# Designing a minibinder against Streptomyces Cas2

Our target was the CRISPR-associated endoribonuclease Cas2 from Streptomyces, with this sequence: MDLLLTYDVDTTTPEGRRRLRRVAKLCEGHGIRVQKSVFEIVSDDKNLLMLLGKLDSIVNADCDSIRIYRLPHEGFESVQTLGIAEAQRHRDDLVL

We began with this 94-residue minibinder: SKEAIKRMKEIDEEDEKLYNNFVKTGKNEEEFVKKSLRLYIQGLRVALSFIPEEEANERLLQIIKESKGDPILFGDLPVDKYKKLVDEIIKEYQ

A model of the two together, with the target as the first chain:
């Protein structure tokens, strides 16, 4: 299943900045960063549950927000992009 | 791989000890930030261990470049220190 994960972590404190680094590191192990706080993840139910558990142990529920969207049938194949994007990196790879 | 999972746990444990000591003492924030960034970058490299080494190193450097001048990820360290720190870590993993 194709997942779009976004996060918004409170970074007004050193503790919040550390939480952001922990979230970012975790996401790099599960998917592809397409924007600073946006990841595309191809996963199954087991890996999603593990990811959710780890993210829950990191975030501060009072000031952090994580959203995970399960994309419909076409998933990441239906993404339209403008400007510099993850799709631009893939097109650059194909030219080379 | 079992080796990557074990190494990541070691990095996370070291990061937690470093953080707890900083919270207890409230001192040496610059040293805390530098050591914390080193552990973060090492963890990113381990997280990228499922792709070829040269691609992983390029991806890691690109992540650092995309975060250039962004205090959210790296604190207030000068940009050239971020690049130098990444280069040092990449050399360690070769």
């Amino acid at each position: 299943m194709d997942l779009l994960l976004t996060y918004d972590v409170d970074t007004t404190t050193p503790e919040g900045r550390r939480r952001l680094r922990r979230v970012a590191k975790l996401c790099e192990g599960h998917g592809i960063r397409v924007q600073k706080s946006v990841f595309e993840i191809v996963s199954d139910d087991k890996n999603l549950l593990m990811l959710l558990g780890k993210l829950d142990s990191i975030v501060n529920a009072d000031c952090d927000s994580i959203r995970i969207y399960r994309l419909p049938h076409e998933g990441f194949e239906s993404v339209q992009t403008l400007g510099i994007a993850e799709a631009q990196r893939h097109r650059d790879d194909l030219v080379l | 791989s079992k080796e990557a999972i074990k190494r990541m746990k070691e990095i996370d444990e070291e990061d937690e000890k470093l953080y707890n000591n900083f919270v207890k003492t409230g001192k040496n924030e610059e040293e805390f930030v530098k050591k914390s960034l080193r552990l973060y970058i090492q963890g990113l490299r381990v997280a990228l261990s499922f792709i070829p080494e040269e691609e992983a190193n390029e991806r890691l450097l690109q992540i650092i470049k995309e975060s250039k001048g962004d205090p959210i990820l790296f604190g207030d360290l000068p940009v050239d220190k971020y690049k130098k720190l990444v280069d040092e870590i990449i050399k360690e993993y070769q």

Every structure and outcome here was computed; none was measured in an assay.

## The site

The site centred on a target helix running from about Pro14 to Gly29. It offered positive charge at Arg17, Arg18, Arg21 and Lys25, nonpolar surface at Pro14, Leu20 and Ala24, and acids at Glu15 and Glu28. Nearby target loops carried Thr11 and Lys36.

In the starting binder's first helix, Asp12 and Asp15 formed salt bridges with target Lys25 and Arg18, respectively, while Met8 lay against Lys25 and Tyr19 against Glu15 and Arg18. From the second helix, Ser36 hydrogen-bonded to target Arg21, Tyr40 covered Arg21 and Lys25, and Leu44 met Lys25 and Glu28. Ile63 in the third helix also rested on target Glu28. In the binder loop that followed, Ile72 and Leu73 reached target Leu20.

A script chose the replacements. Each variant was made from the best design so far, which we'll call the parent, and compared with it.

## The third helix and its neighbours

Let's start with E66Q, which removed a negative charge from the binder's third helix. Glu66 had only grazed target Lys36. The variant ranked better and became the parent. Gln66 itself held no lasting contact, but the binder shifted on the target. Its Tyr19 now met Pro14 and hydrogen-bonded to the backbone of Glu15, its Leu73 reached Arg21, and its Ser36 lost the bond to Arg21. The benefit may have come from this repositioning.

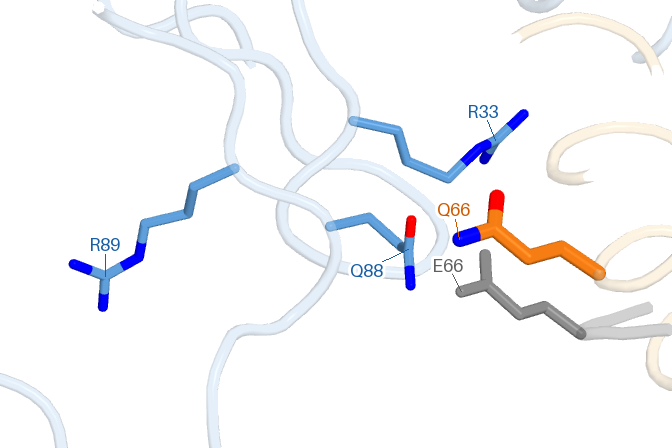
E66Q is shown near target Arg33, Gln88 and Arg89, with the old side chain in gray, the new one in orange and the target's residues in blue. Throughout, dashed lines are the polar contacts of just the one model drawn; only those that persist from model to model count as bonds in the text.

D70Q also exchanged an acid for an amide, at a binder loop position with no persistent target contact. Computed binding went down. The variant could not be placed on the target with confidence, so contacts offered no explanation. Aspartate often steadies a turn by bonding to nearby backbone, and perhaps it did so here.

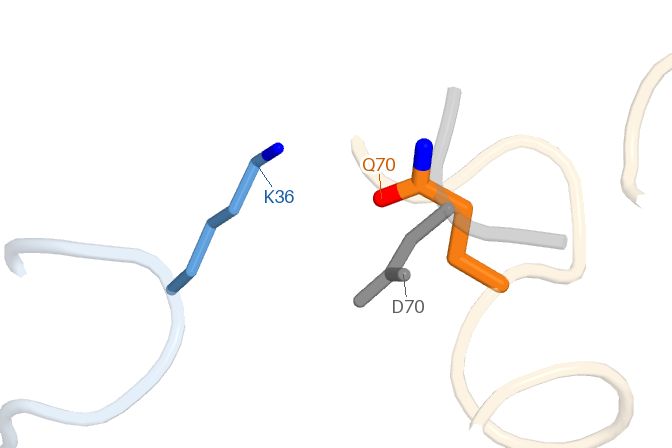
D70Q appears beside target Lys36, with the variant laid onto the parent's pose.

Next came L44F/E55D. Binder Leu44 had rested against target Lys25 and Glu28, whereas Glu55, in the third helix, had no regular partner on the target. This pair ranked far worse, and no reliable binding position emerged. A phenyl ring may have been too bulky for the leucine's space, but aspartate also suits helices less well than glutamate, so either replacement could have contributed.

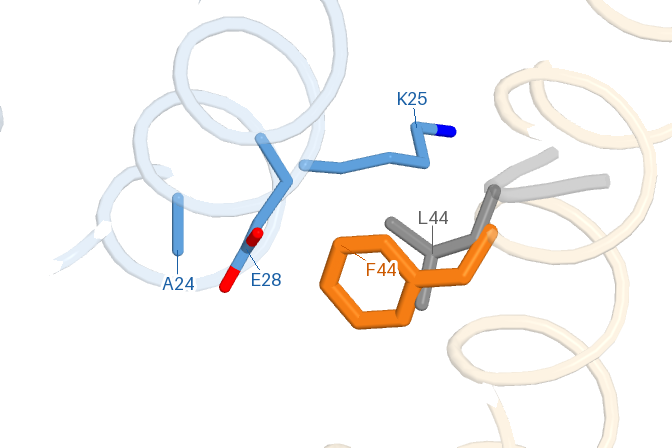
L44F is shown with target Ala24, Lys25 and Glu28.

A47L/I63V enlarged one binder side chain and trimmed another. Ala47, in the second helix, had just reached target Gly29, and Ile63 had leaned on Glu28. The variant came out behind in the prediction. Yet Leu47 contacted target Lys25, Gly29 and Leu96, and Val63 still met Glu28. Binder Asp15 even gained a salt bridge to Arg21, and binder Ile51 reached Arg91 and Leu94. These additions did not explain the result: touching more of the target was no guarantee of a better rank.

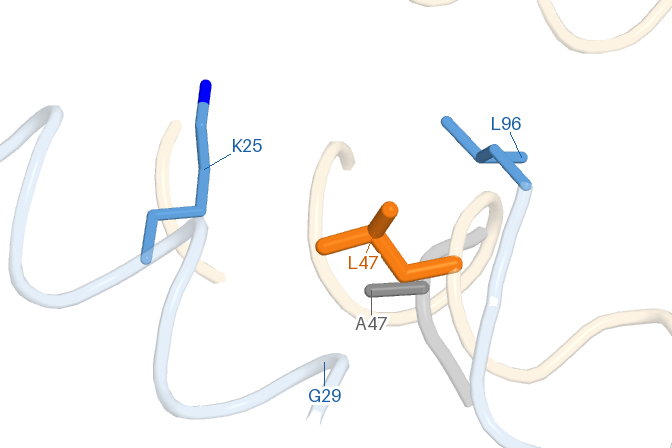
A47L is drawn among target Lys25, Gly29 and Leu96.

## The first helix and target Arg18

E16F put an aromatic ring where binder Glu16 had lightly brushed target Arg18. Predicted affinity decreased, and the binder's placement became uncertain. Opposite charges attract even without close contact, so the glutamate may have been useful simply by sitting near this basic surface.

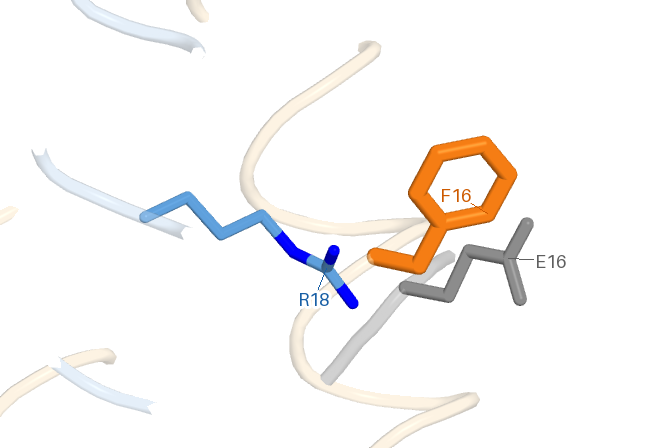
E16F is shown next to target Arg18.

One turn along the helix, Y19R replaced the tyrosine that lay across target Pro14 and Arg18 and bonded to the backbone of Glu15. The variant was predicted to bind far more weakly. With no dependable structure of the complex, we can only infer why: arginine gave up the aromatic surface and probably brought a positive charge close to the target's Arg18.

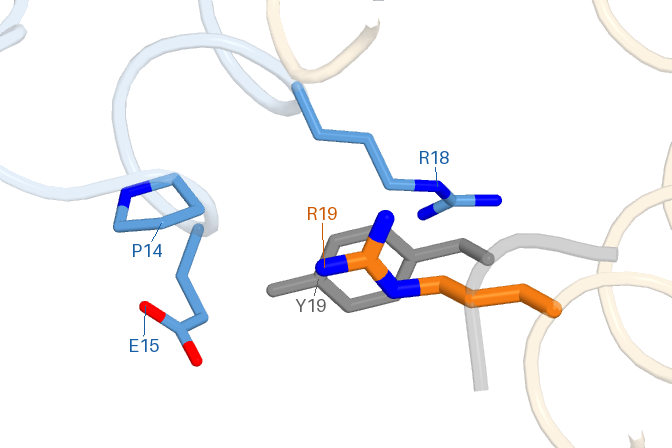
Y19R appears with target Pro14, Glu15 and Arg18.

What about binder Asp15, the salt-bridge partner of target Arg18? D15M substituted a flexible, nonpolar side chain. Computed binding went down sharply, leaving no trustworthy arrangement of the two proteins. Methionine is generally comfortable in a helix, which made the missing charge pair the likelier cause.

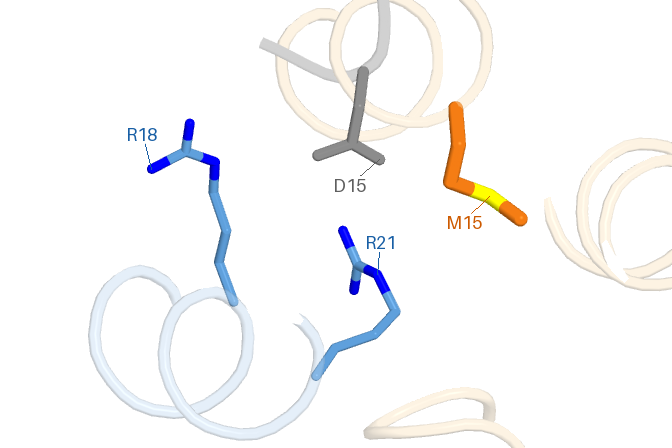
D15M is drawn alongside target Arg18 and Arg21.

D15P replaced the same aspartate, still paired with target Arg18 in the parent, with proline. It too ranked far worse and could not be confidently positioned. Proline may have distorted the helix as well, but the simplest reading of both variants was that this position needed its carboxylate.

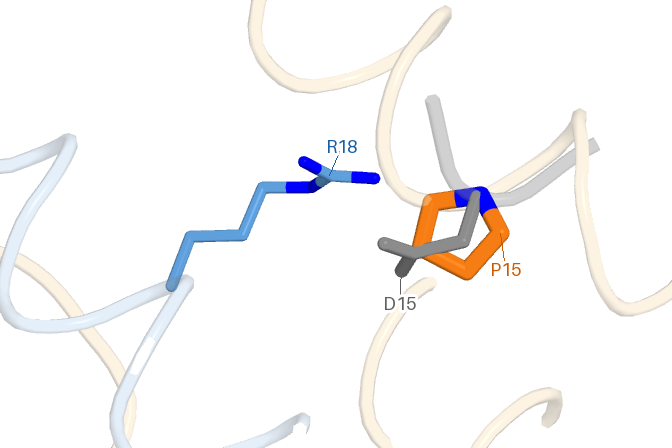
D15P is shown near target Arg18, with the variant superimposed on the parent's pose.

Y19F/I72E changed two regions together. Binder Tyr19 had contacted target Pro14, Arg18 and the Glu15 backbone, while Ile72 in the loop made only glancing contact with Thr11, Arg17 and Leu20. Predicted affinity increased, and both replacements were carried forward. Phe19 lay against Pro14, Glu15 and Arg18 without the former hydrogen bond. Glu72 formed a hydrogen bond to target Thr11, and the backbone of binder Gly69 gained one to Lys36. Plausibly the ring alone sufficed at position 19 while glutamate gave the loop a polar anchor, although neither replacement was tested alone.

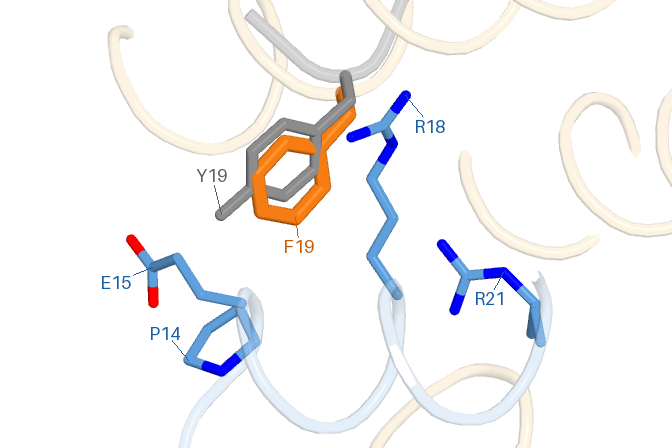
Y19F is shown with target Pro14, Glu15, Arg18 and Arg21.

## Around target Leu20, Arg21 and Lys25

In the binder loop, F74V exchanged the ring that rested on target Arg21 for a small branched side chain. The variant ranked worse. Val74 scarcely reached the arginine. An aromatic ring offers arginine a broad surface to lie against, and valine was probably too short to do that job.

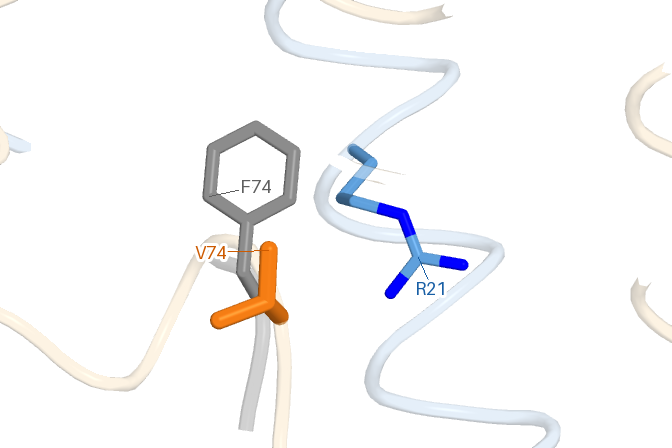
F74V appears beside target Arg21.

G43Q added a side chain in the binder's second helix, where Gly43 had been just within reach of target Lys25. This one came out far behind in the prediction. Gln43 both lay against Lys25 and hydrogen-bonded to it, and binder Phe50 and Glu55 picked up target Leu96 and Arg91, respectively. However, binder Tyr40 lost its contact with Arg21. Glycine may have allowed a close approach between the helices that glutamine obstructed.

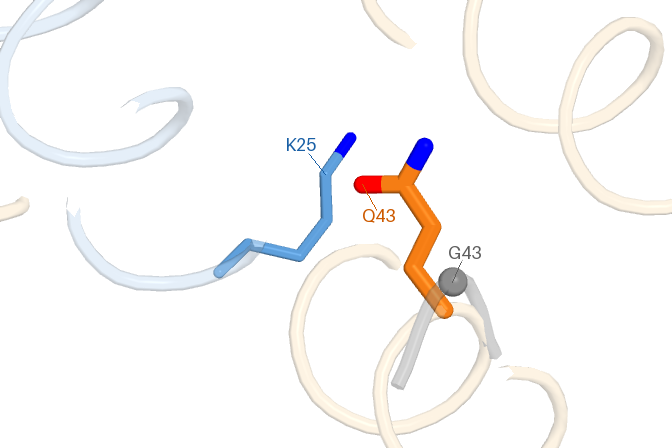
G43Q is drawn with target Lys25.

Then came L73M, in the loop. Binder Leu73 had nestled against target Leu20 and Arg21, with its backbone hydrogen-bonded to Arg21. The variant was predicted to bind far more tightly and became the parent. Met73 kept those same contacts, while a salt bridge from binder Arg59 to target Glu28 and the bond from binder Gly69 to Lys36 disappeared. The contacts therefore did not account for so large a gain. One possibility was that the longer, unbranched methionine fitted the same surface more comfortably.

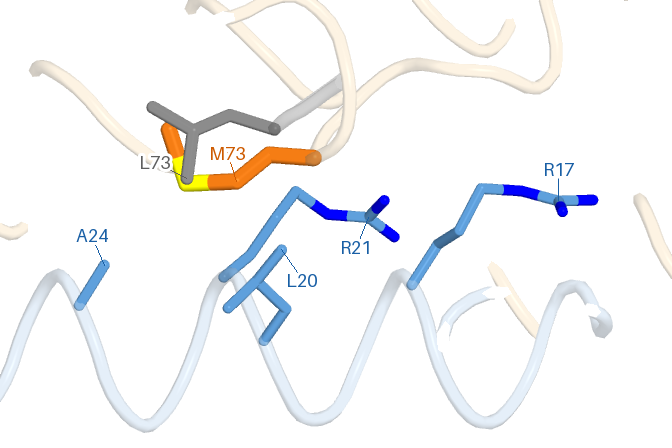
L73M is shown among target Arg17, Leu20, Arg21 and Ala24.

Y40F removed only the hydroxyl from binder Tyr40, which spanned target Arg21, Ala24 and Lys25. Computed binding went down. Phe40 still touched the same residues, leaving the cause unclear. The hydroxyl may have suited these charged surroundings even without a steady hydrogen bond to the target.

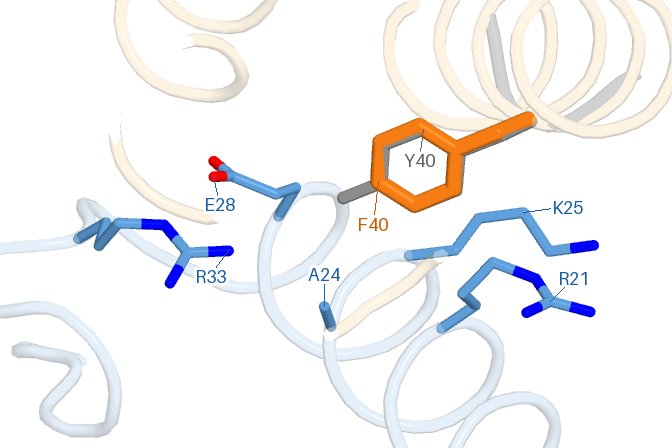
Y40F appears with target Arg21, Ala24, Lys25, Glu28 and Arg33.

## Facing the target's C-terminal tail

F50T placed a small polar residue in the loop after the binder's second helix, where Phe50 had skimmed target Gly29 and Val95. The variant ranked worse than its parent. Thr50 hydrogen-bonded to the backbone of target Asp93 and Leu94, binder Glu55 met Arg91, and binder Gly69 regained its bond to Lys36. Meanwhile, target Arg21 lost both its contact with binder Tyr40 and its hydrogen bond from Ser36, which had re-formed by this stage. Engaging the tail may have drawn the binder away from the centre of the site.

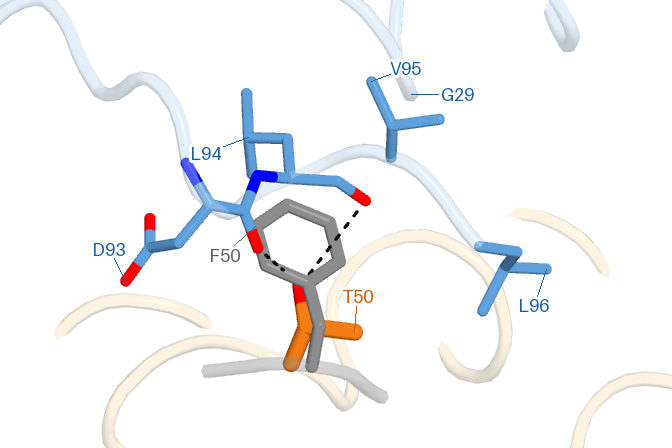
F50T is drawn with target Gly29, Asp93, Leu94, Val95 and Leu96.

F19Y/F50Y added a hydroxyl to each of two binder rings: Phe19, which covered target Pro14, Glu15 and Arg18, and Phe50, at the fringe of Gly29 and Val95. Predicted affinity decreased steeply. Tyr19 kept the same partners, Tyr50 settled on Val95, and binder Arg59 formed a salt bridge with target Glu28, but binder Ser36 again let go of Arg21. That loss echoed F50T and might have reflected a similar disturbance, though the effects of the two hydroxyls could not be separated.

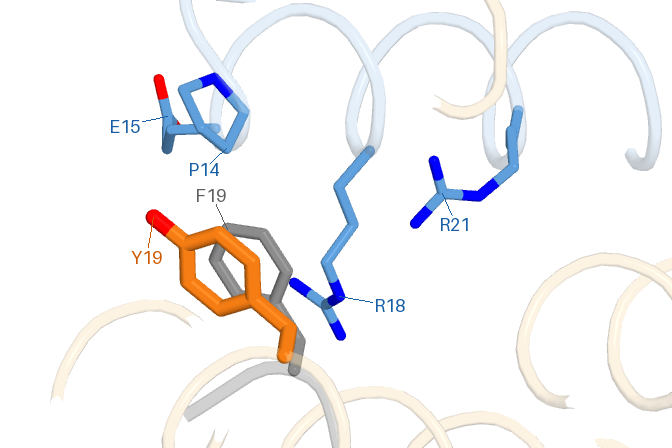
F19Y is shown beside target Pro14, Glu15, Arg18 and Arg21.

## The binder loop near target Arg17

E16W/M73V combined a large ring at binder Glu16, which had marginal contact with target Arg18, with a shorter side chain at Met73, which sat on Leu20 and Arg21. The pair ranked far worse and yielded no convincing placement. Valine may have lacked methionine's reach, but E16F had already shown a cost for an aromatic at position 16, so the drop could not be assigned to valine alone.

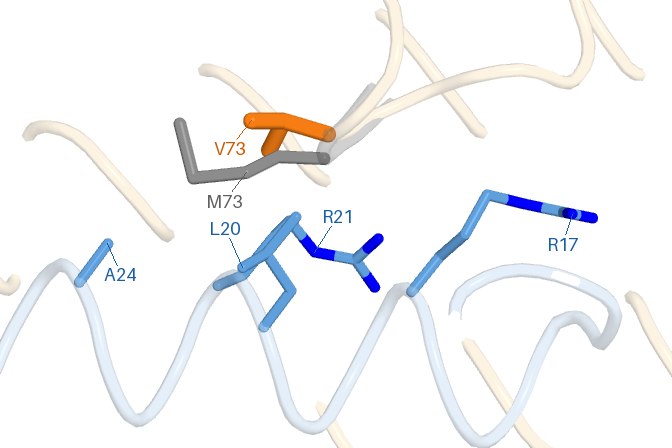
M73V appears among target Arg17, Leu20, Arg21 and Ala24.

M73A/G75D kept both replacements within the binder loop, at the methionine lying on target Leu20 and Arg21 and at a glycine that grazed Arg17. Computed binding went down a long way. Ala73 retained the contact and backbone hydrogen bond with Arg21 but no longer reached Leu20. Asp75 lay against Arg17 without forming a salt bridge. Elsewhere, binder Arg59 paired with target Glu28, and binder Ser36 lost its bond to Arg21. Uncovering Leu20 was a plausible cost, as was giving up a flexible glycine.

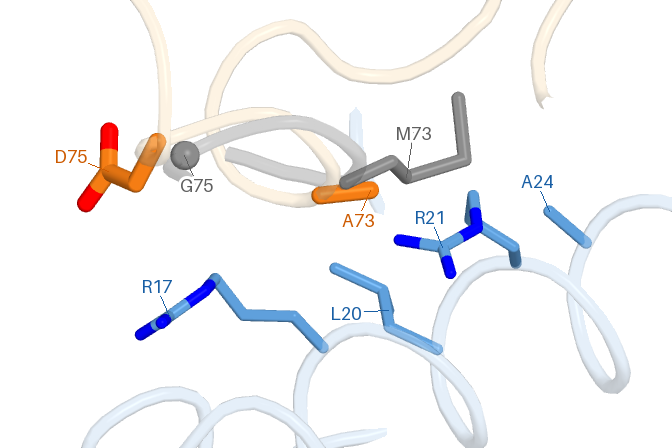
M73A/G75D is shown with target Arg17, Leu20, Arg21 and Ala24.

E55R/G75Q reversed the charge at binder Glu55, which had no stable target contact, and gave a neutral side chain to Gly75, at the edge of target Arg17. The ranking was essentially unchanged, and the parent was kept. Arg55 only brushed target Asp93, and Gln75 did the same with Thr11 and Arg17. Both probably remained too peripheral to matter much. Unless their effects cancelled, glycine was not essential at position 75.

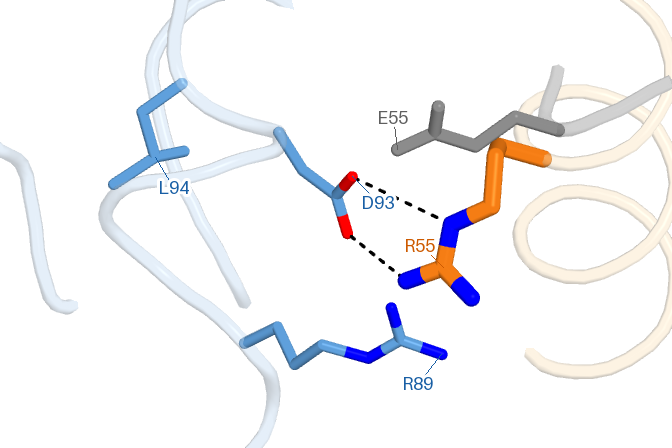
E55R is drawn near target Arg89, Asp93 and Leu94.

## The whole interface

The best design was the L73M variant, which also carried E66Q and Y19F/I72E. It ranked far better than the starting binder, and its interface was predicted with confidence.

Here is its sequence: SKEAIKRMKEIDEEDEKLFNNFVKTGKNEEEFVKKSLRLYIQGLRVALSFIPEEEANERLLQIIKQSKGDPEMFGDLPVDKYKKLVDEIIKEYQ

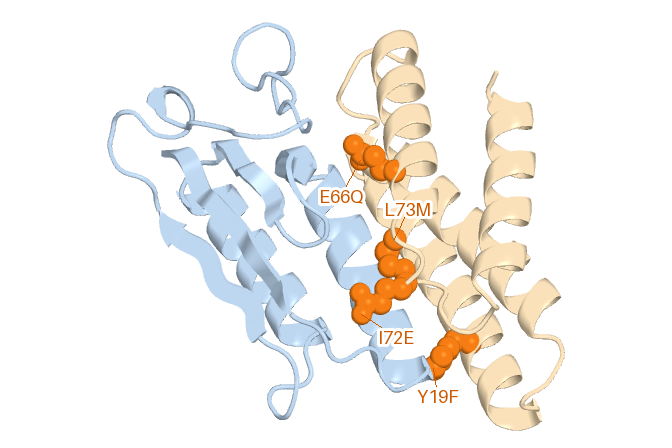
The final complex is shown with the target in pale blue, the binder in pale orange and the side chains that differ from the start as orange spheres.

So what did this target want? The predictions favored acidic binder residues facing its basic helix: Asp12 at Lys25, Asp15 at Arg18 and Asp76 at Arg17. Of these, only Asp15 was varied, and both replacements ranked far worse. They also favored aromatic rings against the target's arginines, with binder Phe19 over Arg18 and Pro14, and Tyr40 and Phe74 on Arg21. Position 40 did better with its hydroxyl.

The clearest single gain came from methionine at binder position 73, lying on target Leu20 and Arg21. Binder Met8, Leu44 and Ile63 supplied further nonpolar contact around Lys25 and Glu28. Hydrogen bonds completed the modelled interface, from binder Ser36 to target Arg21, Glu72 to Thr11, Gln62 to Gln88, and Arg59 to the backbone of Glu28 and Gly31. Glutamine was preferred to glutamate at binder position 66, apparently for an indirect reason.

The predictions argued against arginine at binder position 19, glutamine in place of Gly43, a small side chain at 74, and the tested replacements of Glu16 and Asp70, however little those acids seemed to touch. Variants that reached further onto the target's tail also tended to fall behind, often while losing a contact with Arg21. What the predictions favored was a close fit along the central helix, with acids for its positive charges and rings or flexible nonpolar side chains for the surface between them.